The target is a ficolin-3-like protein from Bilateria, possibly a single domain of it.

Target sequence: MVTGICTLTVKSEYEIPVYFDTGTDGGGWIVIQRRINGSTDFYRGWEEYKAGFGNLMGEFWLGNEYIHQLTASGNRELRVELEDEDGQKAFAHYSHFQVLSEEKGYQLNVSGYTGTAGDSLSYHDGMKFSTFDKDNDLRKGNCAIDYEGAWWYKSCVNSNLNGKYGRPTGAAWYFFNNIWEPMKRVEIKIR

Starting minibinder sequence: QSLEEMQFELKDFLSRKEREIVYYYRKRLKILRKKGGKAAKQIAEVEAAYRAFLEEKEKEKEAQ

The predicted pose of the binder on its target:
């Protein structure tokens, strides 16, 4: 198996194309999101986040329904790889990562942080996914509109990796440098 | 209370435009701090302006 696009069987029923990473931390990672240059618009509605969008060789979101199916067993781990504006690289790892069904709002269950990037995701544990057209956050306003993205918004964020590329509070991971600054590169992956 | 702590406590209150202002202050300070001691007066001036901005936003938050 080499790094690149391959097919993955889901629920013993479907084959879908995925980007597979064989080199990072012993390999075996399915990439579910990538940001590298801002070529893909991530400010999209619920149905697009459900189905997925973008290009597996560039920027993409795999799709909440596929992420749900791939994590439904509850035995997946999450790795977030980040690079800041200055080229500094860091990662966050979560020993438990699950996205629940659409009927449950694609709720995030995440725990077991280790890494070098600081923990900017556990704050969001237990939150439903929100888009500008489906507001499931805990705030009176709409976090997805305010932060121009889609995420497991609370009130509102410690991370916003589906935000606008190149914007201060866009594709950001607050605890990387303790500030709202854009990440130059993001790769989110599960194993 | 450090500027970083004040910034963090306000992070969910600030508007999008105000979050950009915070980023500008932090980036300006980063540049000046690389220059070291000869930028000490400029650093103090920028830190004071940044603190004043955050204190004004704390007052606005408390007034809600």
């Amino acid at each position: 198996m080499v790094t690149g696009i391959c097919t993955l069987t889901v629920k013993s029923e479907y084959e879908i194309p995925v980007y597979f990473d064989t080199g990072t931390d012993g390999g075996g990672w399915i990439v579910i999101q990538r940001r590298i240059n801002g070529s893909t618009d991530f400010y999209r509605g619920w149905e697009e986040y459900k189905a997925g969008f973008g290009n597996l060789m560039g920027e993409f979101w795999l799709g909440n329904e596929y992420i749900h199916q791939l994590t439904a067993s509850g035995n997946r781990e999450l790795r977030v790889e980040l690079e800041d504006e200055d080229g500094q690289k860091a990662f966050a790892h979560y020993s438990h990562f699950q996205v629940l069904s659409e009927e449950k709002g694609y709720q995030l269950n995440v725990s077991g942080y280790t890494g070098t990037a600081g923990d900017s995701l556990s704050y969001h544990d237990g939150m439903k996914f929100s888009t500008f057209d489906k507001d499931n956050d805990l705030r009176k306003g709409n976090c997805a509109i305010d932060y121009e993205g889609a995420w497991w918004y609370k009130s509102c964020v410690n991370s916003n990796l589906n935000g606008k590329y190149g914007r201060p509070t866009g594709a950001a991971w607050y605890f990387f440098n303790n500030i709202w600054e854009p990440m130059k590169r993001v790769e989110i992956k599960i194993r | 209370q450090s500027l970083e702590e004040m910034q963090f406590e306000l992070k969910d209150f600030l508007s999008r435009k105000e979050r950009e202002i915070v980023y500008y202050y932090r980036k300006r300070l980063k540049i000046l701090r690389k220059k070291g001691g000869k930028a000490a007066k400029q650093i103090a001036e920028v830190e004071a302006a940044y603190r004043a901005f955050l204190e004004e936003k704390e007052k606005e938050k408390e007034a809600q």

All structures and outcomes here are computed predictions, plausible but untested by experiment.

## Candidate 1: R19→V

Against the target, the R19→V form is predicted to perform on a par with the baseline, the best design so far, which here is the starting sequence.

R19, on the binder's second helix, forms a salt bridge with target D146, hydrogen-bonds to its backbone, and both packs against and hydrogen-bonds to target Y147 and T169. Valine gives up the polar bonds and simply rests on target T169 and W180, while binder V22 picks up target I179. Nonpolar contact appears to compensate for the lost network, perhaps because exposed polar groups can bond almost as well with water. The baseline keeps R19.

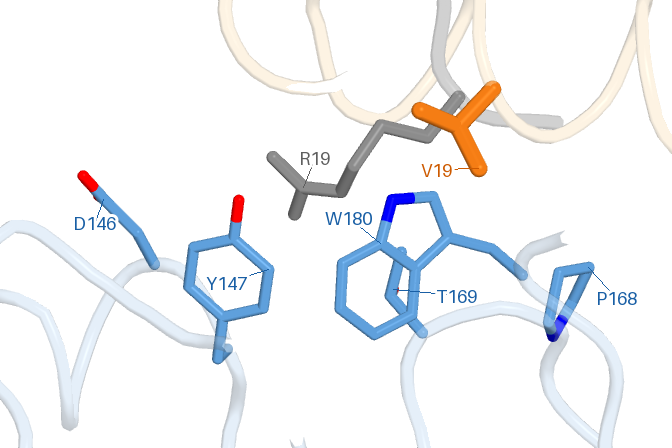
R19→V near target D146, Y147, T169 and W180, with the old side chain gray, the new one orange and target residues blue. Here and below, any dashes link polar atoms that lie close in one sampled model; only those that persist from model to model count as bonds in the text.

## Candidate 2: R16→V

With R16→V, binding is predicted to be tighter than the baseline's.

One turn earlier on the same helix, R16 forms a salt bridge with target E148 and a hydrogen bond to the backbone of target D146. Valine instead lies against target D146, Y147 and T169. Its neighbours adjust: binder E20 gains a salt bridge with target R167, and binder R19 exchanges its bonds to D146 for contact with target W180. A compact hydrophobic group probably suits this patch better than a long, flexible cation. V16 enters the baseline.

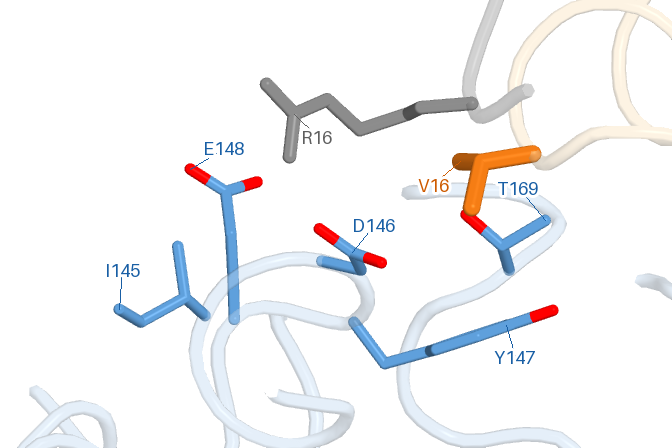
R16→V beside target D146, Y147, E148 and T169.

## Candidate 3: Y23→F

For Y23→F, modelled binding deteriorates sharply relative to the baseline.

Y23, further along helix 2, lays its ring against target P168, E181 and P182 and hydrogen-bonds to target E85. Phenylalanine keeps the ring contacts with the first three but loses E85 altogether. The side chains differ only by a hydroxyl, so its bond to the E85 carboxylate is very likely important. Y23 stays.

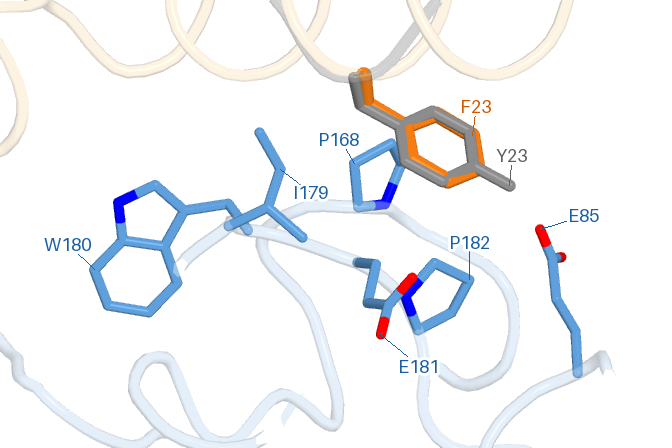
Y23→F among target E85, P168, E181 and P182.

## Candidate 4: K11→L + R19→W + R26→L

The K11→L + R19→W + R26→L form is predicted to perform far worse than the baseline.

In binder helix 1, K11 hydrogen-bonds to target N158 and touches Y174; leucine contacts target Y174 and W180 but cannot make the bond. Tryptophan at binder position 19 loses the bond to target Y147 and adds I179 to the existing contacts with T169 and W180. In binder helix 2, L26 still touches target I179 but lacks arginine's bonds to the backbone of target N177 and N178. The bonds from binder Q7 to target Y174 and from binder E20 to target T169 also disappear.

Removing so much polar bonding together may be the problem, but this candidate cannot assign blame to one mutation. None is carried forward.

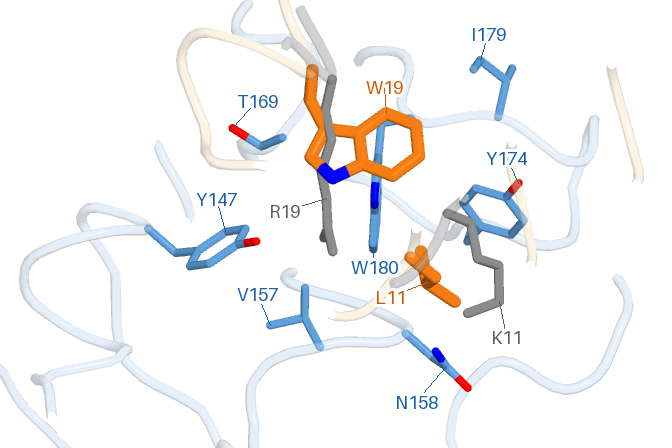
R19→W and K11→L with target Y147, N158, T169, Y174, I179 and W180.

## Candidate 5: V16→W

With V16→W, binding is expected to be much looser than the baseline's.

Binder V16 fits against target D146, Y147 and T169. With tryptophan, the binder has no reliably predicted placement, so there are no new contacts to interpret. A reasonable inference is that the indole is too large for the space. V16 stays.

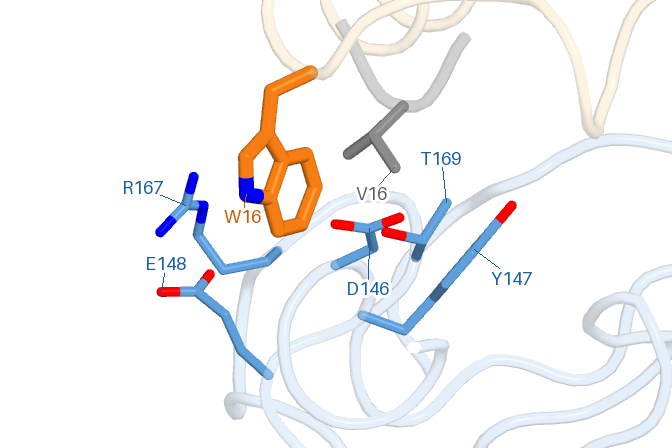
V16→W near target D146, Y147, E148, R167 and T169.

## Candidate 6: E4→Q

For E4→Q, predicted binding remains essentially unchanged from the baseline.

Position 4 lies early in binder helix 1, where neither glutamate nor glutamine makes lasting contact with the target. Removing this charge seems to matter little, and E4 is retained.

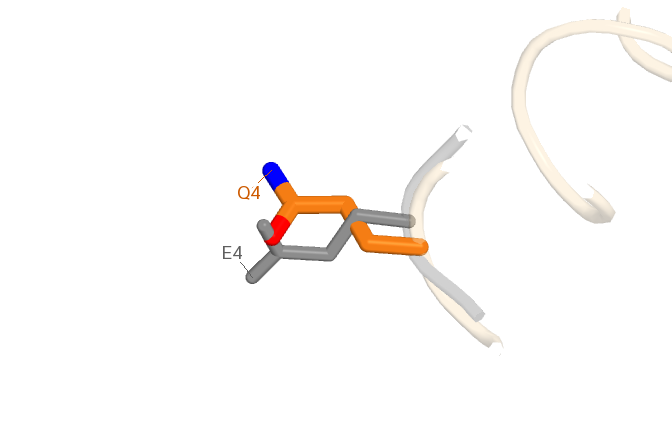
E4→Q, with no target residue close enough to draw.

## Candidate 7: F8→A + R19→W + E58→L

Against the target, the F8→A + R19→W + E58→L form is predicted to outperform the baseline.

In binder helix 1, F8 lies on target Y174 and F175, whereas alanine only grazes Y174. W19 again trades the hydrogen bond to target Y147 for a broader surface across target T169, I179 and W180. Position 58, in binder helix 3, stays clear of the target with either side chain. Elsewhere, binder R26 gains a salt bridge with target E181, binder Q7 exchanges its bond to target Y174 for contact with I179, and binder V16 now touches only target Y147.

The indole's spread over a largely nonpolar patch is a plausible contributor, although this comparison alone cannot separate the mutations. It does suggest that W19 by itself does not account for candidate 4. All three enter the baseline.

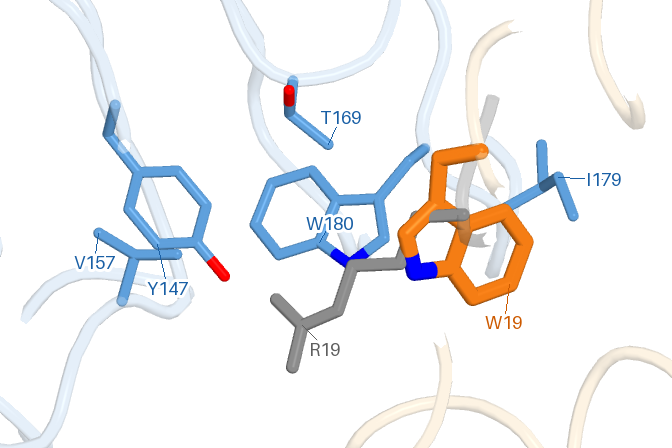
R19→W beside target Y147, T169, I179 and W180.

## Candidate 8: S2→T

With S2→T, predicted binding is about the same as the baseline's.

This residue sits in the loop at the binder's N-terminus. Neither small alcohol engages the target steadily, so an extra methyl group has little obvious role. S2 stays.

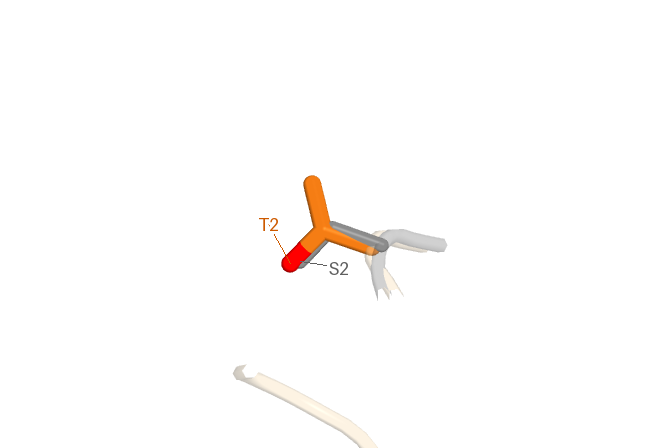
S2→T, with no target residue within drawing range.

## Candidate 9: Y24→R

For Y24→R, modelled binding improves on the baseline.

Although position 24 adjoins Y23 on binder helix 2, neither tyrosine nor arginine holds a contact with the target. The contacts therefore do not explain the gain; an effect on helix stability or overall charge is only conjecture. R24 joins the baseline.

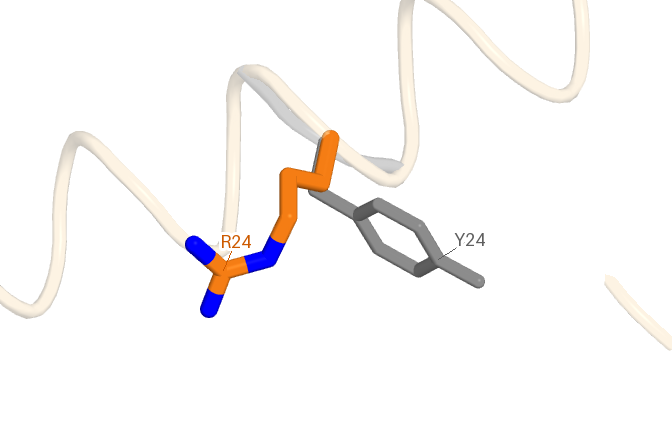
Y24→R, with no target residue near enough to show.

## Candidate 10: W19→R

The W19→R form is predicted to perform worse against the target than the baseline.

Restoring arginine at binder position 19 recovers the hydrogen bond to target Y147 and preserves contact with target T169 and W180. However, its contact with target I179 goes, as does the salt bridge between binder R26 and target E181. This reversal isolates one mutation from candidate 7 and shows that tryptophan is preferred in the present background, probably because its wider coverage outweighs the hydrogen bond. W19 stays.

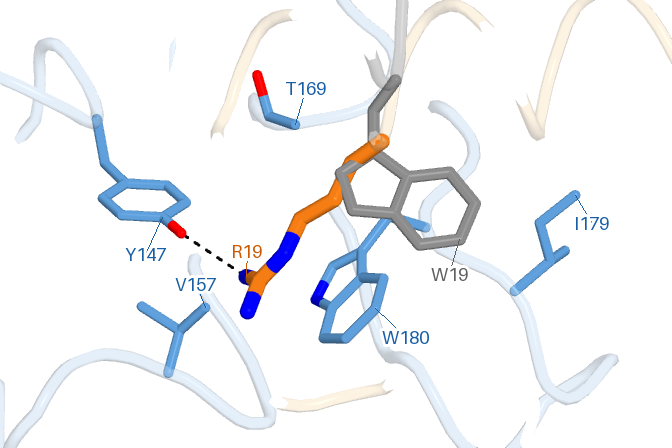
W19→R near target Y147, T169, I179 and W180.

## Candidate 11: A8→Y

With A8→Y, binding is expected to be looser than the baseline's.

Binder A8 scarcely reaches target Y174, while tyrosine packs against it. Added contact does not explain a loss, though a bulky ring may keep helix 1 from settling well. Tyrosine is not the original phenylalanine, so this does not directly test F8→A. A8 stays.

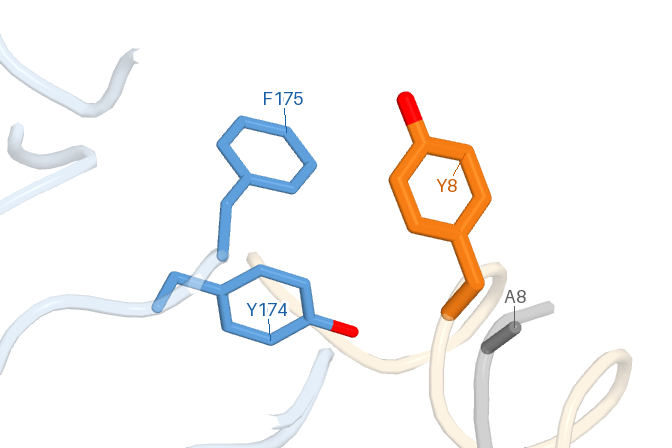
A8→Y next to target Y174 and F175.

## Candidate 12: W19→H

For W19→H, predicted binding deteriorates relative to the baseline.

Histidine's smaller, more polar ring touches target T169 and W180 but misses I179. The salt bridge from binder R26 to target E181 is lost again. Valine, arginine and histidine at this position all fall short of I179, which suggests that tryptophan's advantage lies in spanning the whole patch. W19 stays.

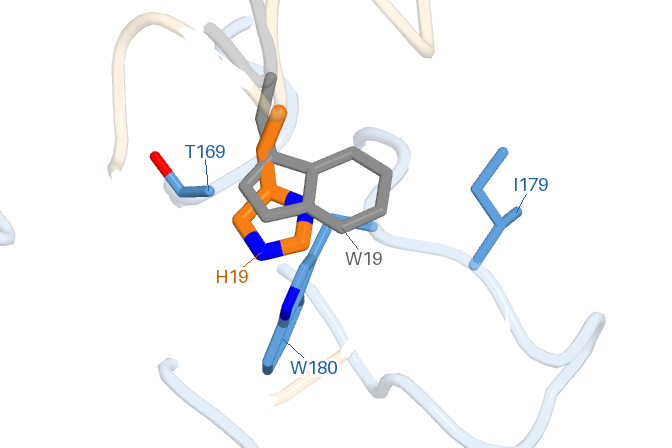
W19→H against target T169, I179 and W180.

## Candidate 13: V16→R

Against the target, the V16→R form is predicted to perform worse than the baseline.

Arginine at binder position 16 regains its salt bridge with target E148 but abandons valine's contact with target Y147. This agrees with candidate 2 in a different background: close nonpolar packing seems worth more here than the charge pair. V16 stays.

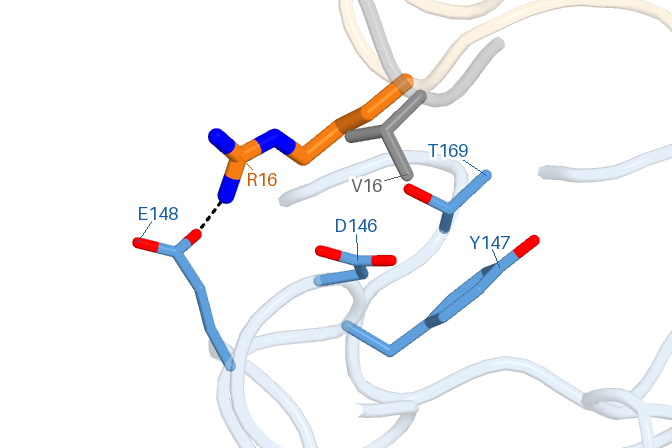
V16→R beside target D146, Y147, E148 and T169.

## Candidate 14: E20→V + Y23→F + K27→G

With E20→V + Y23→F + K27→G, binding is predicted to be far looser than the baseline's.

All three positions lie along one face of binder helix 2. V20 keeps contact with target P168 but loses glutamate's salt bridge to target R167. F23 loses the hydrogen bond to target E85, and G27 removes lysine's salt bridge to that same residue. Binder R26 also parts from target E181, and glycine may loosen the helix.

Y23→F is very costly alone in candidate 3 and could explain much of this result, so the separate worth of E20 and K27 remains uncertain. The baseline keeps all three residues.

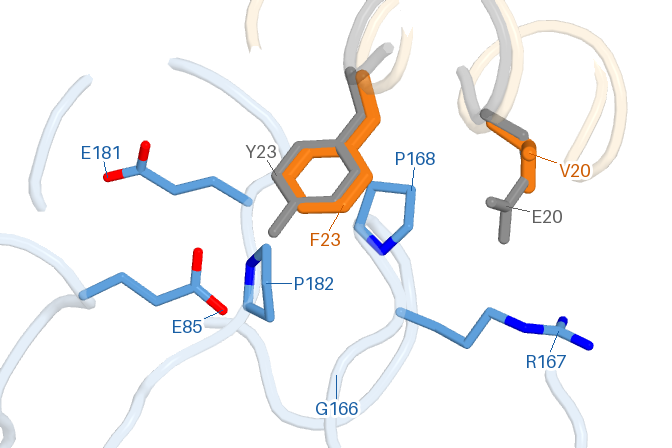
Y23→F and E20→V with target E85, R167, P168, E181 and P182.

## Candidate 15: V16→I

For V16→I, modelled binding holds roughly level with the baseline.

Isoleucine preserves the binder's contact with target Y147 and also reaches target D146, without evident benefit. The site apparently accommodates one more carbon on a branched aliphatic side chain, though not the bulk of tryptophan. V16 is retained.

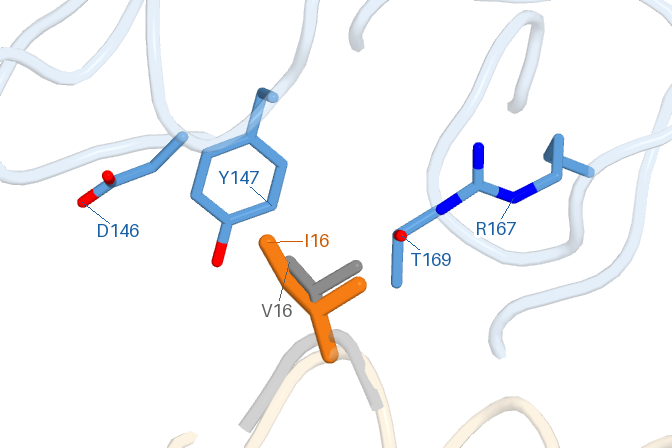
V16→I near target D146, Y147, R167 and T169.

## The final design

The best design is candidate 9, carrying F8→A + R16→V + R19→W + Y24→R + E58→L. It is predicted to bind far better than the starting design, with a confidently modelled interface.

Final sequence: QSLEEMQAELKDFLSVKEWEIVYRYRKRLKILRKKGGKAAKQIAEVEAAYRAFLEEKLKEKEAQ

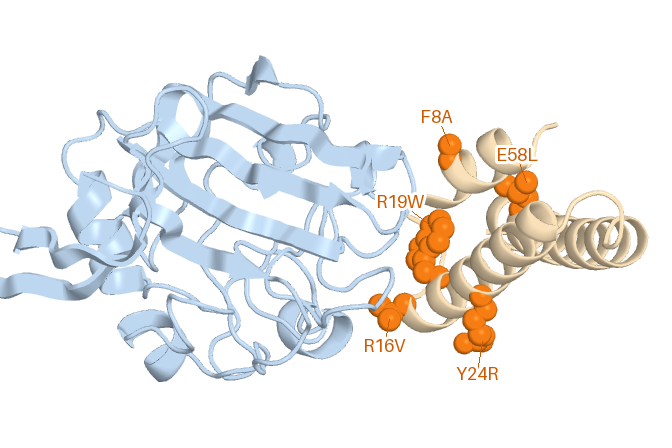
The final complex, with the target pale blue, the binder pale orange and side chains that differ from the start as orange spheres.

## What the target wants

The predictions favor an interface carried mainly by binder helix 2. Position 16 suits a compact branched hydrophobe, valine or isoleucine, against target Y147. Position 19 suits tryptophan, spanning target T169, I179 and W180. Position 23 calls for tyrosine, with its ring on target P168 and P182 and its hydroxyl bonded to E85.

Around these, binder E20, R26, K27 and K30 form salt bridges with target R167, E181, E85 and D86, respectively. From helix 1, binder K11 bonds to target N158 and binder Q7 touches target I179. These are sensible to preserve, although none is tested alone. Binder position 8 does better with alanine than tyrosine, and position 24 with arginine than tyrosine, for reasons the contacts leave open.

The predictions argue against tryptophan or arginine at binder position 16, arginine or histidine in place of W19, and stripping several polar contacts at once. Above all, they favor keeping the Y23 hydroxyl and keeping position 16 compact.